The target was ubiquitin-like small modifier protein 1 from Symbiobacterium.

Target sequence: MRIRLYGLLRDAAERQTALEMDVCEGETVGSLIDRLVAKYPRMRPLLFERPGVLYRHVMIVRNGRDVRDGEGLATPVLPDDEMAIFPPSAGG

Starting minibinder sequence: MIIFERLYLYFKEVAEEVLRKIEASGGSSEAEEEVEELLEEMEELLEEMEEMFEANGHEFDSKDIKILKAMKKILDKAVEAFEEALQ

Predicted starting complex, target first:
């Protein structure tokens, strides 16, 4: 599964603009993000207001659709999905 | 908020940062690299939004098309400003 990163998320991911991650059985957007943050801990304060709660202005786009227009963090993910993650602001 | 409008606001923040760095830089190679990275991010975001439009075009309207056109103009102007600063 390919994940594109924007803004300060790139810095938190060692300057990578995109990542490949394996999809676990039963994986959701939320569990994938948790695994991503476990690998790159500096992403946590950019994405989560508190455990399990994304900042309002964080945008997660799966296969061209905002996950908030669907099941949010509970949205199932598949190995061939593409995802883009945008932090709350462009940073400075 | 519609995802296109939110991404457009984010895109404009990146463009403002490009212009601020150009004005502040005095031409250092570090500043040039940072501006190039921000311009690449703008290009990638525009491509991302074009892909969203192609994949889900029936959910987008003339306002969304205007956003894409505005983003292209903003990117072109930012590139021009950077190239002029390099001369």
């Amino acid at each position: 599964m390919r994940i594109r990163l924007y803004g300060l998320l790139r810095d938190a991911a060692e300057r990578q603009t995109a990542l490949e991650m394996d999809v676990c059985e039963g994986e959701t957007v939320g569990s994938l993000i948790d695994r991503l943050v476990a690998k790159y801990p500096r992403m946590r304060p950019l994405l989560f207001e508190r455990p399990g709660v994304l900042y309002r202005h964080v945008m997660i786009v799966r296969n061209g659709r905002d996950v908030r227009d669907g099941e949010g963090l509970a949205t199932p993910v598949l190995p061939d999905d593409e995802m883009a993650i945008f932090p709350p602001s462009a940073g400075g | 908020m519609i995802i296109f409008e939110r991404l457009y606001l984010y895109f404009k923040e990146v463009a403002e940062e490009v212009l601020r760095k150009i004005e502040a830089s005095g031409g250092s190679s570090e500043a040039e690299e940072e501006v190039e990275e921000l311009l690449e991010e703008m290009e990638e975001l525009l491509e991302e939004m074009e892909e969203m439009f192609e994949a889900n075009g029936h959910e987008f309207d003339s306002k969304d098309i205007k956003i894409l056109k505005a983003m292209k103009k903003i990117l072109d102007k930012a590139v021009e400003a950077f190239e002029e600063a390099l001369q």

All structures and binding effects described here were predicted by computation, and none was measured.

The first round tried I3->L in the binder's first helix, which, according to the structural model, decreased binding. Isoleucine had rested against the target's M59, V61 and D66, whereas leucine reached only V61. Both are similarly hydrophobic, so the position of the side-chain branch probably mattered. The starting design was retained.

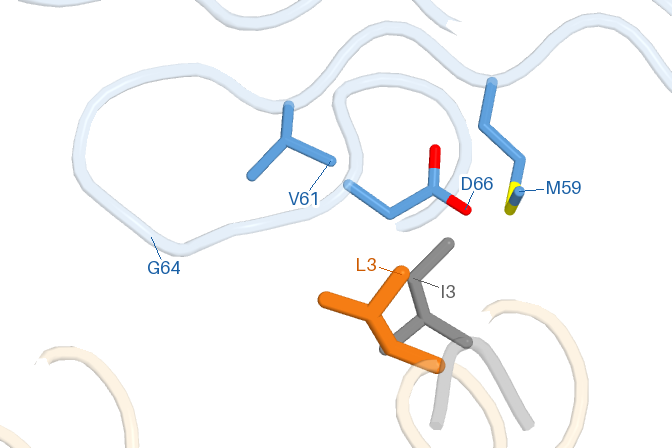
I3->L beside target M59, V61 and D66, with the old side chain in gray, the new one in orange and target residues in blue. Only one of the repeated predictions is pictured each time, with dashes for its possible hydrogen bonds; the text counts only contacts that most of the models share.

The E37->D mutant, altered in the second helix, was expected to bind more avidly than the starting design. Glutamate and the shorter aspartate each formed a salt bridge with target R15, so the contacts did not explain the gain. This became the best design so far, and D37 was carried forward.

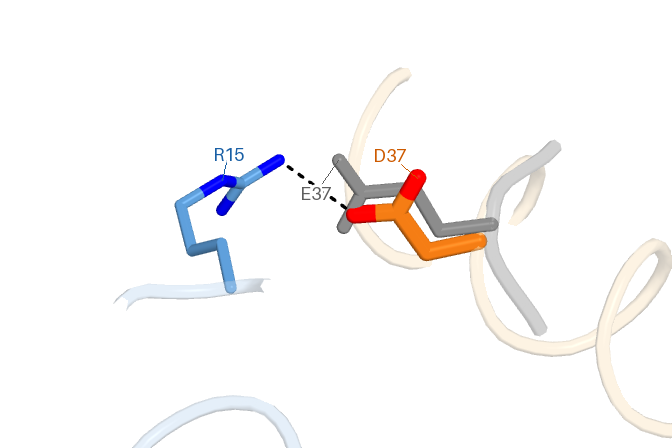
E37->D beside target R15.

Next came E44->S in the second helix: likely a poorer binder than the best design so far. Glutamate had paired with the positive charge of target R10, while the small, neutral serine only grazed target Y6 and R10. Binder E48 also lost its hydrogen bond to Y6. The missing charge pair was a plausible cause, and E44 stayed.

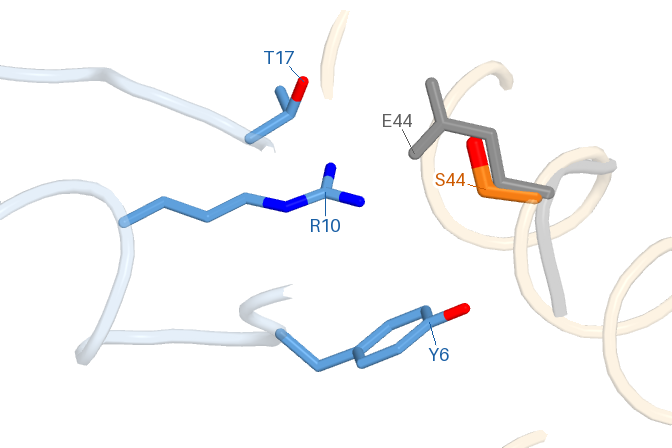
E44->S with target Y6, R10 and T17.

In the model, Y10->W in the first helix weakened binding. Tyrosine had nestled among target Y6, F86, P87, S89 and A90 while hydrogen bonding to the backbone of G7. Tryptophan kept the packing but not that bond, and binder E13 lost its bond to the A90 backbone. A larger ring apparently could not make up for these polar contacts.

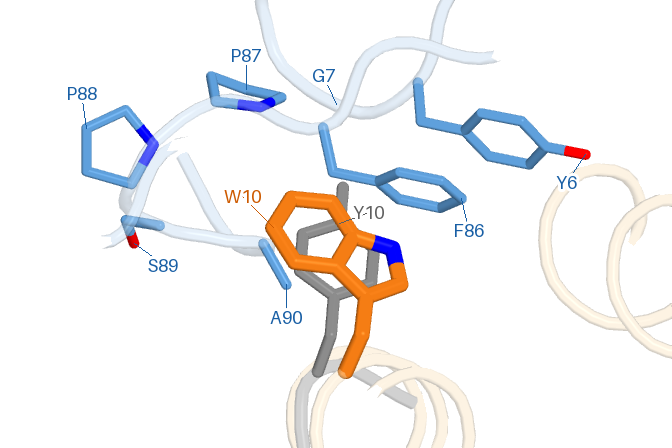
Y10->W among target Y6, G7, F86, P87, S89 and A90.

The E41->D mutant was predicted to bind far less avidly than the best design so far. From the second helix, glutamate had lain against target Y6 and R10 and hydrogen bonded to the G7 backbone. The variant could not be placed reliably on the target. Since aspartate preserves the charge, its shorter reach was the likely problem.

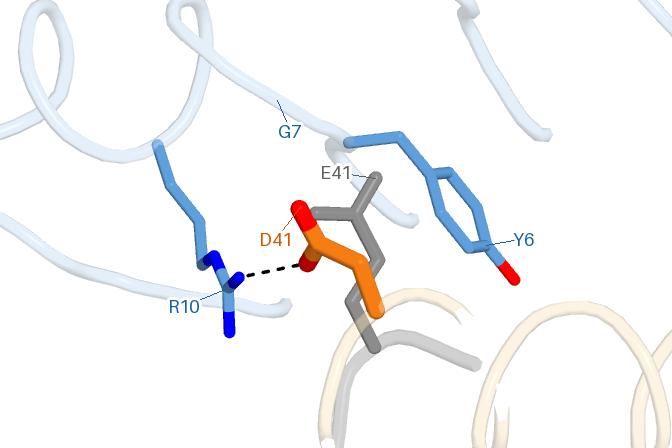
E41->D with target Y6, G7 and R10.

The following round tested Y10->H: likely a much poorer binder. No dependable bound structure emerged, so the new contacts were unknown. Histidine's smaller, more polar ring may have been unable both to fill the space beside target Y6 and F86 and to reach G7 as tyrosine had.

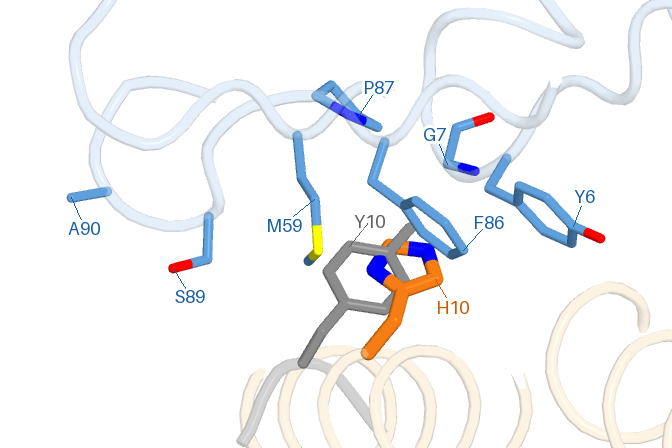
Y10->H among target Y6, G7, M59, F86 and P87.

According to the model, E44->M decreased binding. Methionine leaned on target Y6 and T17 and made a backbone hydrogen bond to Y6, but gave up the salt bridge to R10, which binder E41 took over. Binder E48 lost its bond to Y6, and binder E51 sat near the like charge of target E82. The added packing seemed a poor exchange for the original polar arrangement.

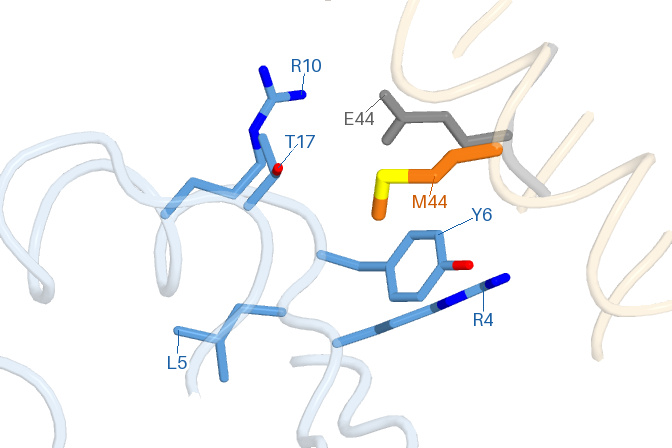
E44->M with target Y6, R10 and T17.

The L45->H mutant, changed in the second helix, was expected to bind much less tightly than the best design so far. Leucine had packed against target F86, and with histidine the model found no trustworthy pose. Burying a polar ring against phenylalanine, without a good hydrogen-bond partner, was probably costly.

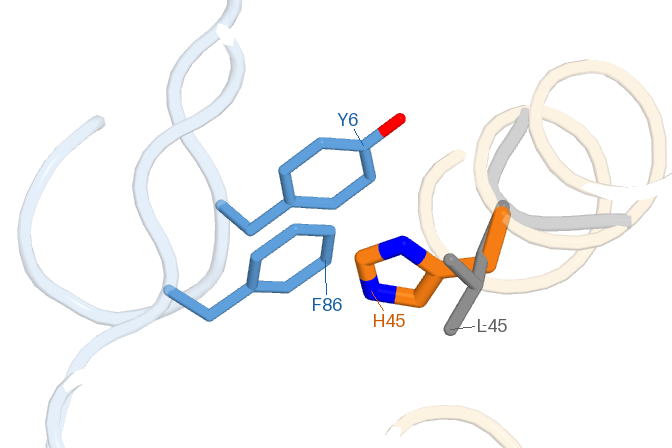
L45->H near target Y6 and F86, with the variant laid onto the earlier design's pose.

Y10->F removed the binder tyrosine's hydroxyl: a predicted loss in binding. Phenylalanine still touched target Y6, P87, S89 and A90, but lost the F86 contact and the hydrogen bond to G7. Elsewhere, contacts were both gained and lost, with binder M52 meeting target V61 as binder I3 left it. Together with the tryptophan result, this suggested that the hydroxyl helped anchor the ring.

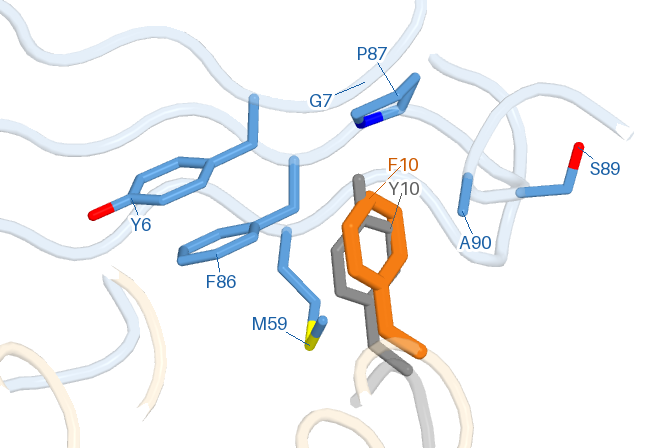
Y10->F among target Y6, G7, F86, P87, S89 and A90.

The model indicated that R6->H, in the first helix, reduced binding. Arginine had lain along target M59 and formed a salt bridge with D66. Histidine contacted target M59, V61 and F86 without that bridge, and the binder shifted, making some new contacts while its I3 left target D66 and its L7 left M59. Arginine's long, charged side chain may have helped seat the helix.

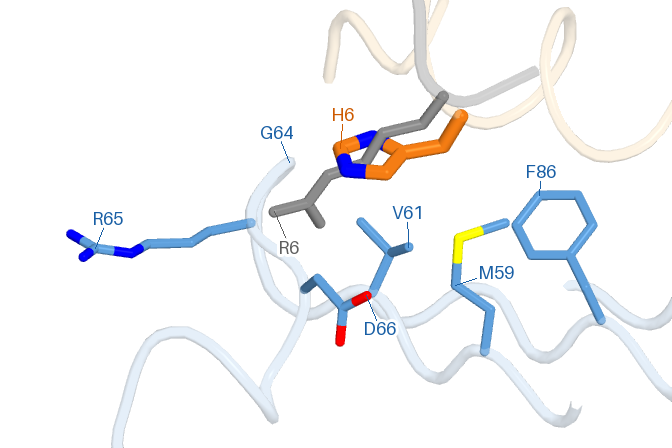
R6->H with target M59, V61, D66 and F86, with the old binder laid onto the new pose.

The E13->V mutant was predicted to bind less avidly than the best design so far. This first-helix glutamate had hydrogen bonded to the backbone of target A90, which valine's side chain cannot do. Valine touched target S89 instead, while binder Y10 lost contact with P87 and A90, and binder V14 with A90. The bond had perhaps held this target loop against the helix.

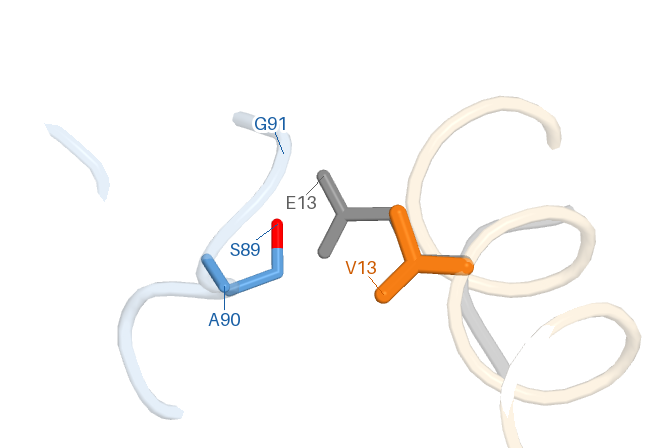
E13->V beside target S89, A90 and G91.

Then came E59->L in the second helix: likely a far poorer binder. A salt bridge with target R65 gave way to a glancing contact, and binder Y10 and E48 both lost their interactions with target Y6. Leucine cannot complement arginine's charge, and losing that pairing may have loosened the wider interface.

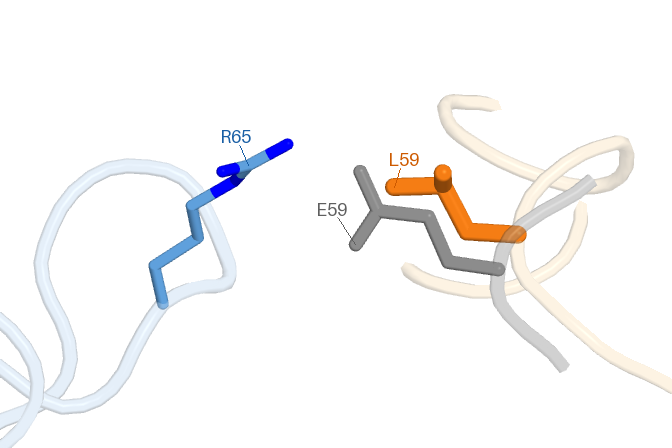
E59->L beside target R65.

According to the structural model, R6->K lowered binding. Lysine preserved both the packing against target M59 and the salt bridge with D66, and added a bridge to D69, so the contacts did not account for the decline. With histidine also disfavored, arginine's particular reach or flat guanidinium group may have mattered beyond its charge.

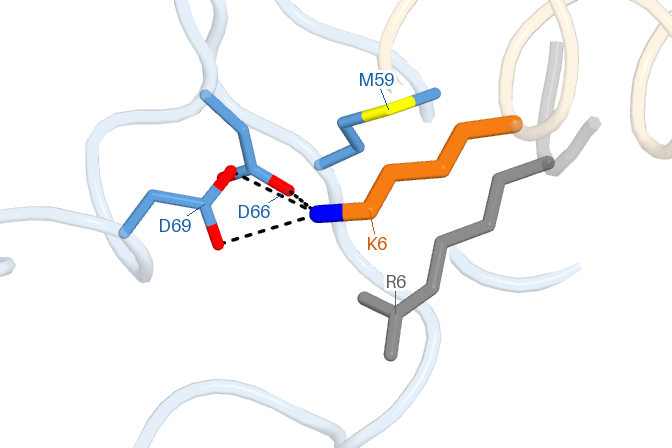
R6->K with target M59, D66 and D69.

The E44->V mutant was expected to bind far more weakly than the best design so far. Its placement was too uncertain to assign contacts. Valine could not reproduce glutamate's salt bridge with target R10, and its branching next to the backbone suits helices poorly, which may have added to the cost.

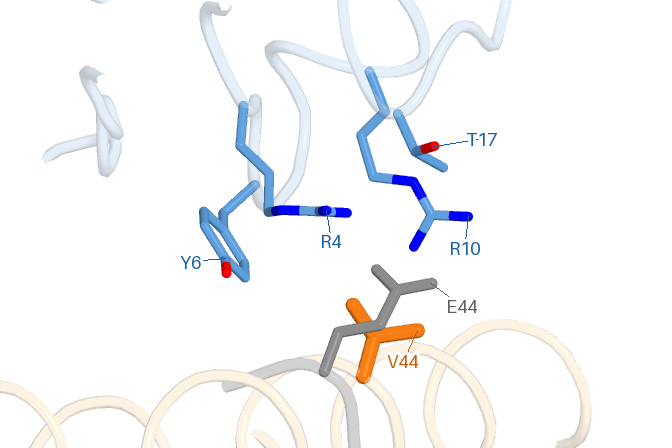
E44->V with target R4, Y6, R10 and T17.

Another round tried E44->Y: likely a much weaker binder, again without a reliable pose. The bulky, neutral ring offered target R10 no opposite charge. Small polar, flexible hydrophobic, branched and aromatic replacements had all fared worse, pointing to a need for the acid here.

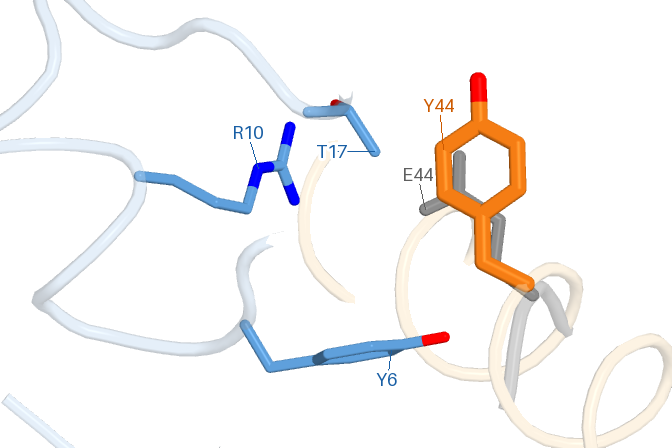
E44->Y with target Y6, R10 and T17.

In the model, E48->L in the second helix greatly increased binding. Glutamate had formed a salt bridge with target R4 and a hydrogen bond with Y6. Leucine instead settled against the rings of target Y6 and F86. Binder E51 took over the bridge to R4, despite lying near target E82, and binder M52 gained contact with target V61. The gain plausibly came from covering an aromatic patch while R4 still had a partner. The substitution was kept.

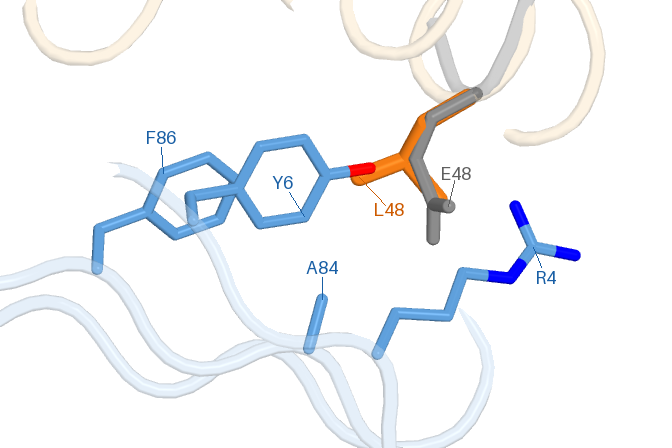
E48->L with target R4, Y6, A84 and F86.

The best design overall was E37->D/E48->L, with a confidently modelled interface and far better predicted binding than the start.

Final sequence: MIIFERLYLYFKEVAEEVLRKIEASGGSSEAEEEVEDLLEEMEELLELMEEMFEANGHEFDSKDIKILKAMKKILDKAVEAFEEALQ

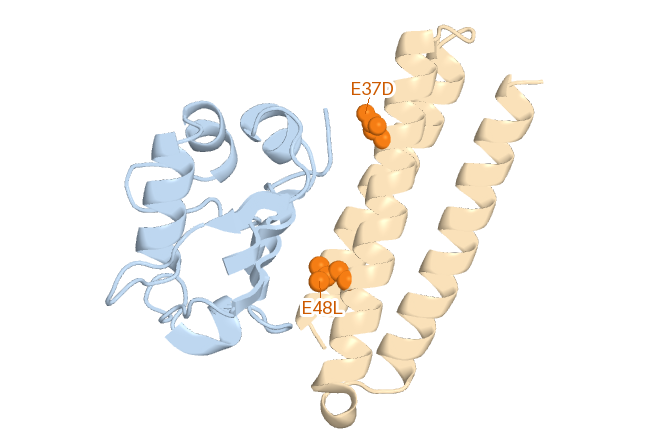
The final complex, with the target in pale blue, the binder in pale orange and the E37->D/E48->L side chains as orange spheres.

Against this target, the predictions favored a hydrophobic center. Binder I3, L7, L45, L48 and M52 covered the strand surface formed by target Y6, M59, V61 and F86. Binder position 10 did best with tyrosine, which combined ring packing with a bond to the target's G7 backbone, while binder E41 and E13 bonded to the backbones of target G7 and A90, respectively.

Around that center, the predictions favored complementary charges: binder R6 with target D66, and binder E44, E51 and E59 with target R10, R4 and R65, respectively. Aspartate was preferred at binder position 37, although its bridge to target R15 was absent from the final model. The predictions argued against putting a polar ring at binder position 45, removing the acids at 13, 44 or 59, or assuming that similar side chains were interchangeable at 3, 6, 10 or 41. Trading an acid for a hydrophobic residue helped only at 48, where the new side chain met aromatic rings and a neighbor inherited the salt bridge.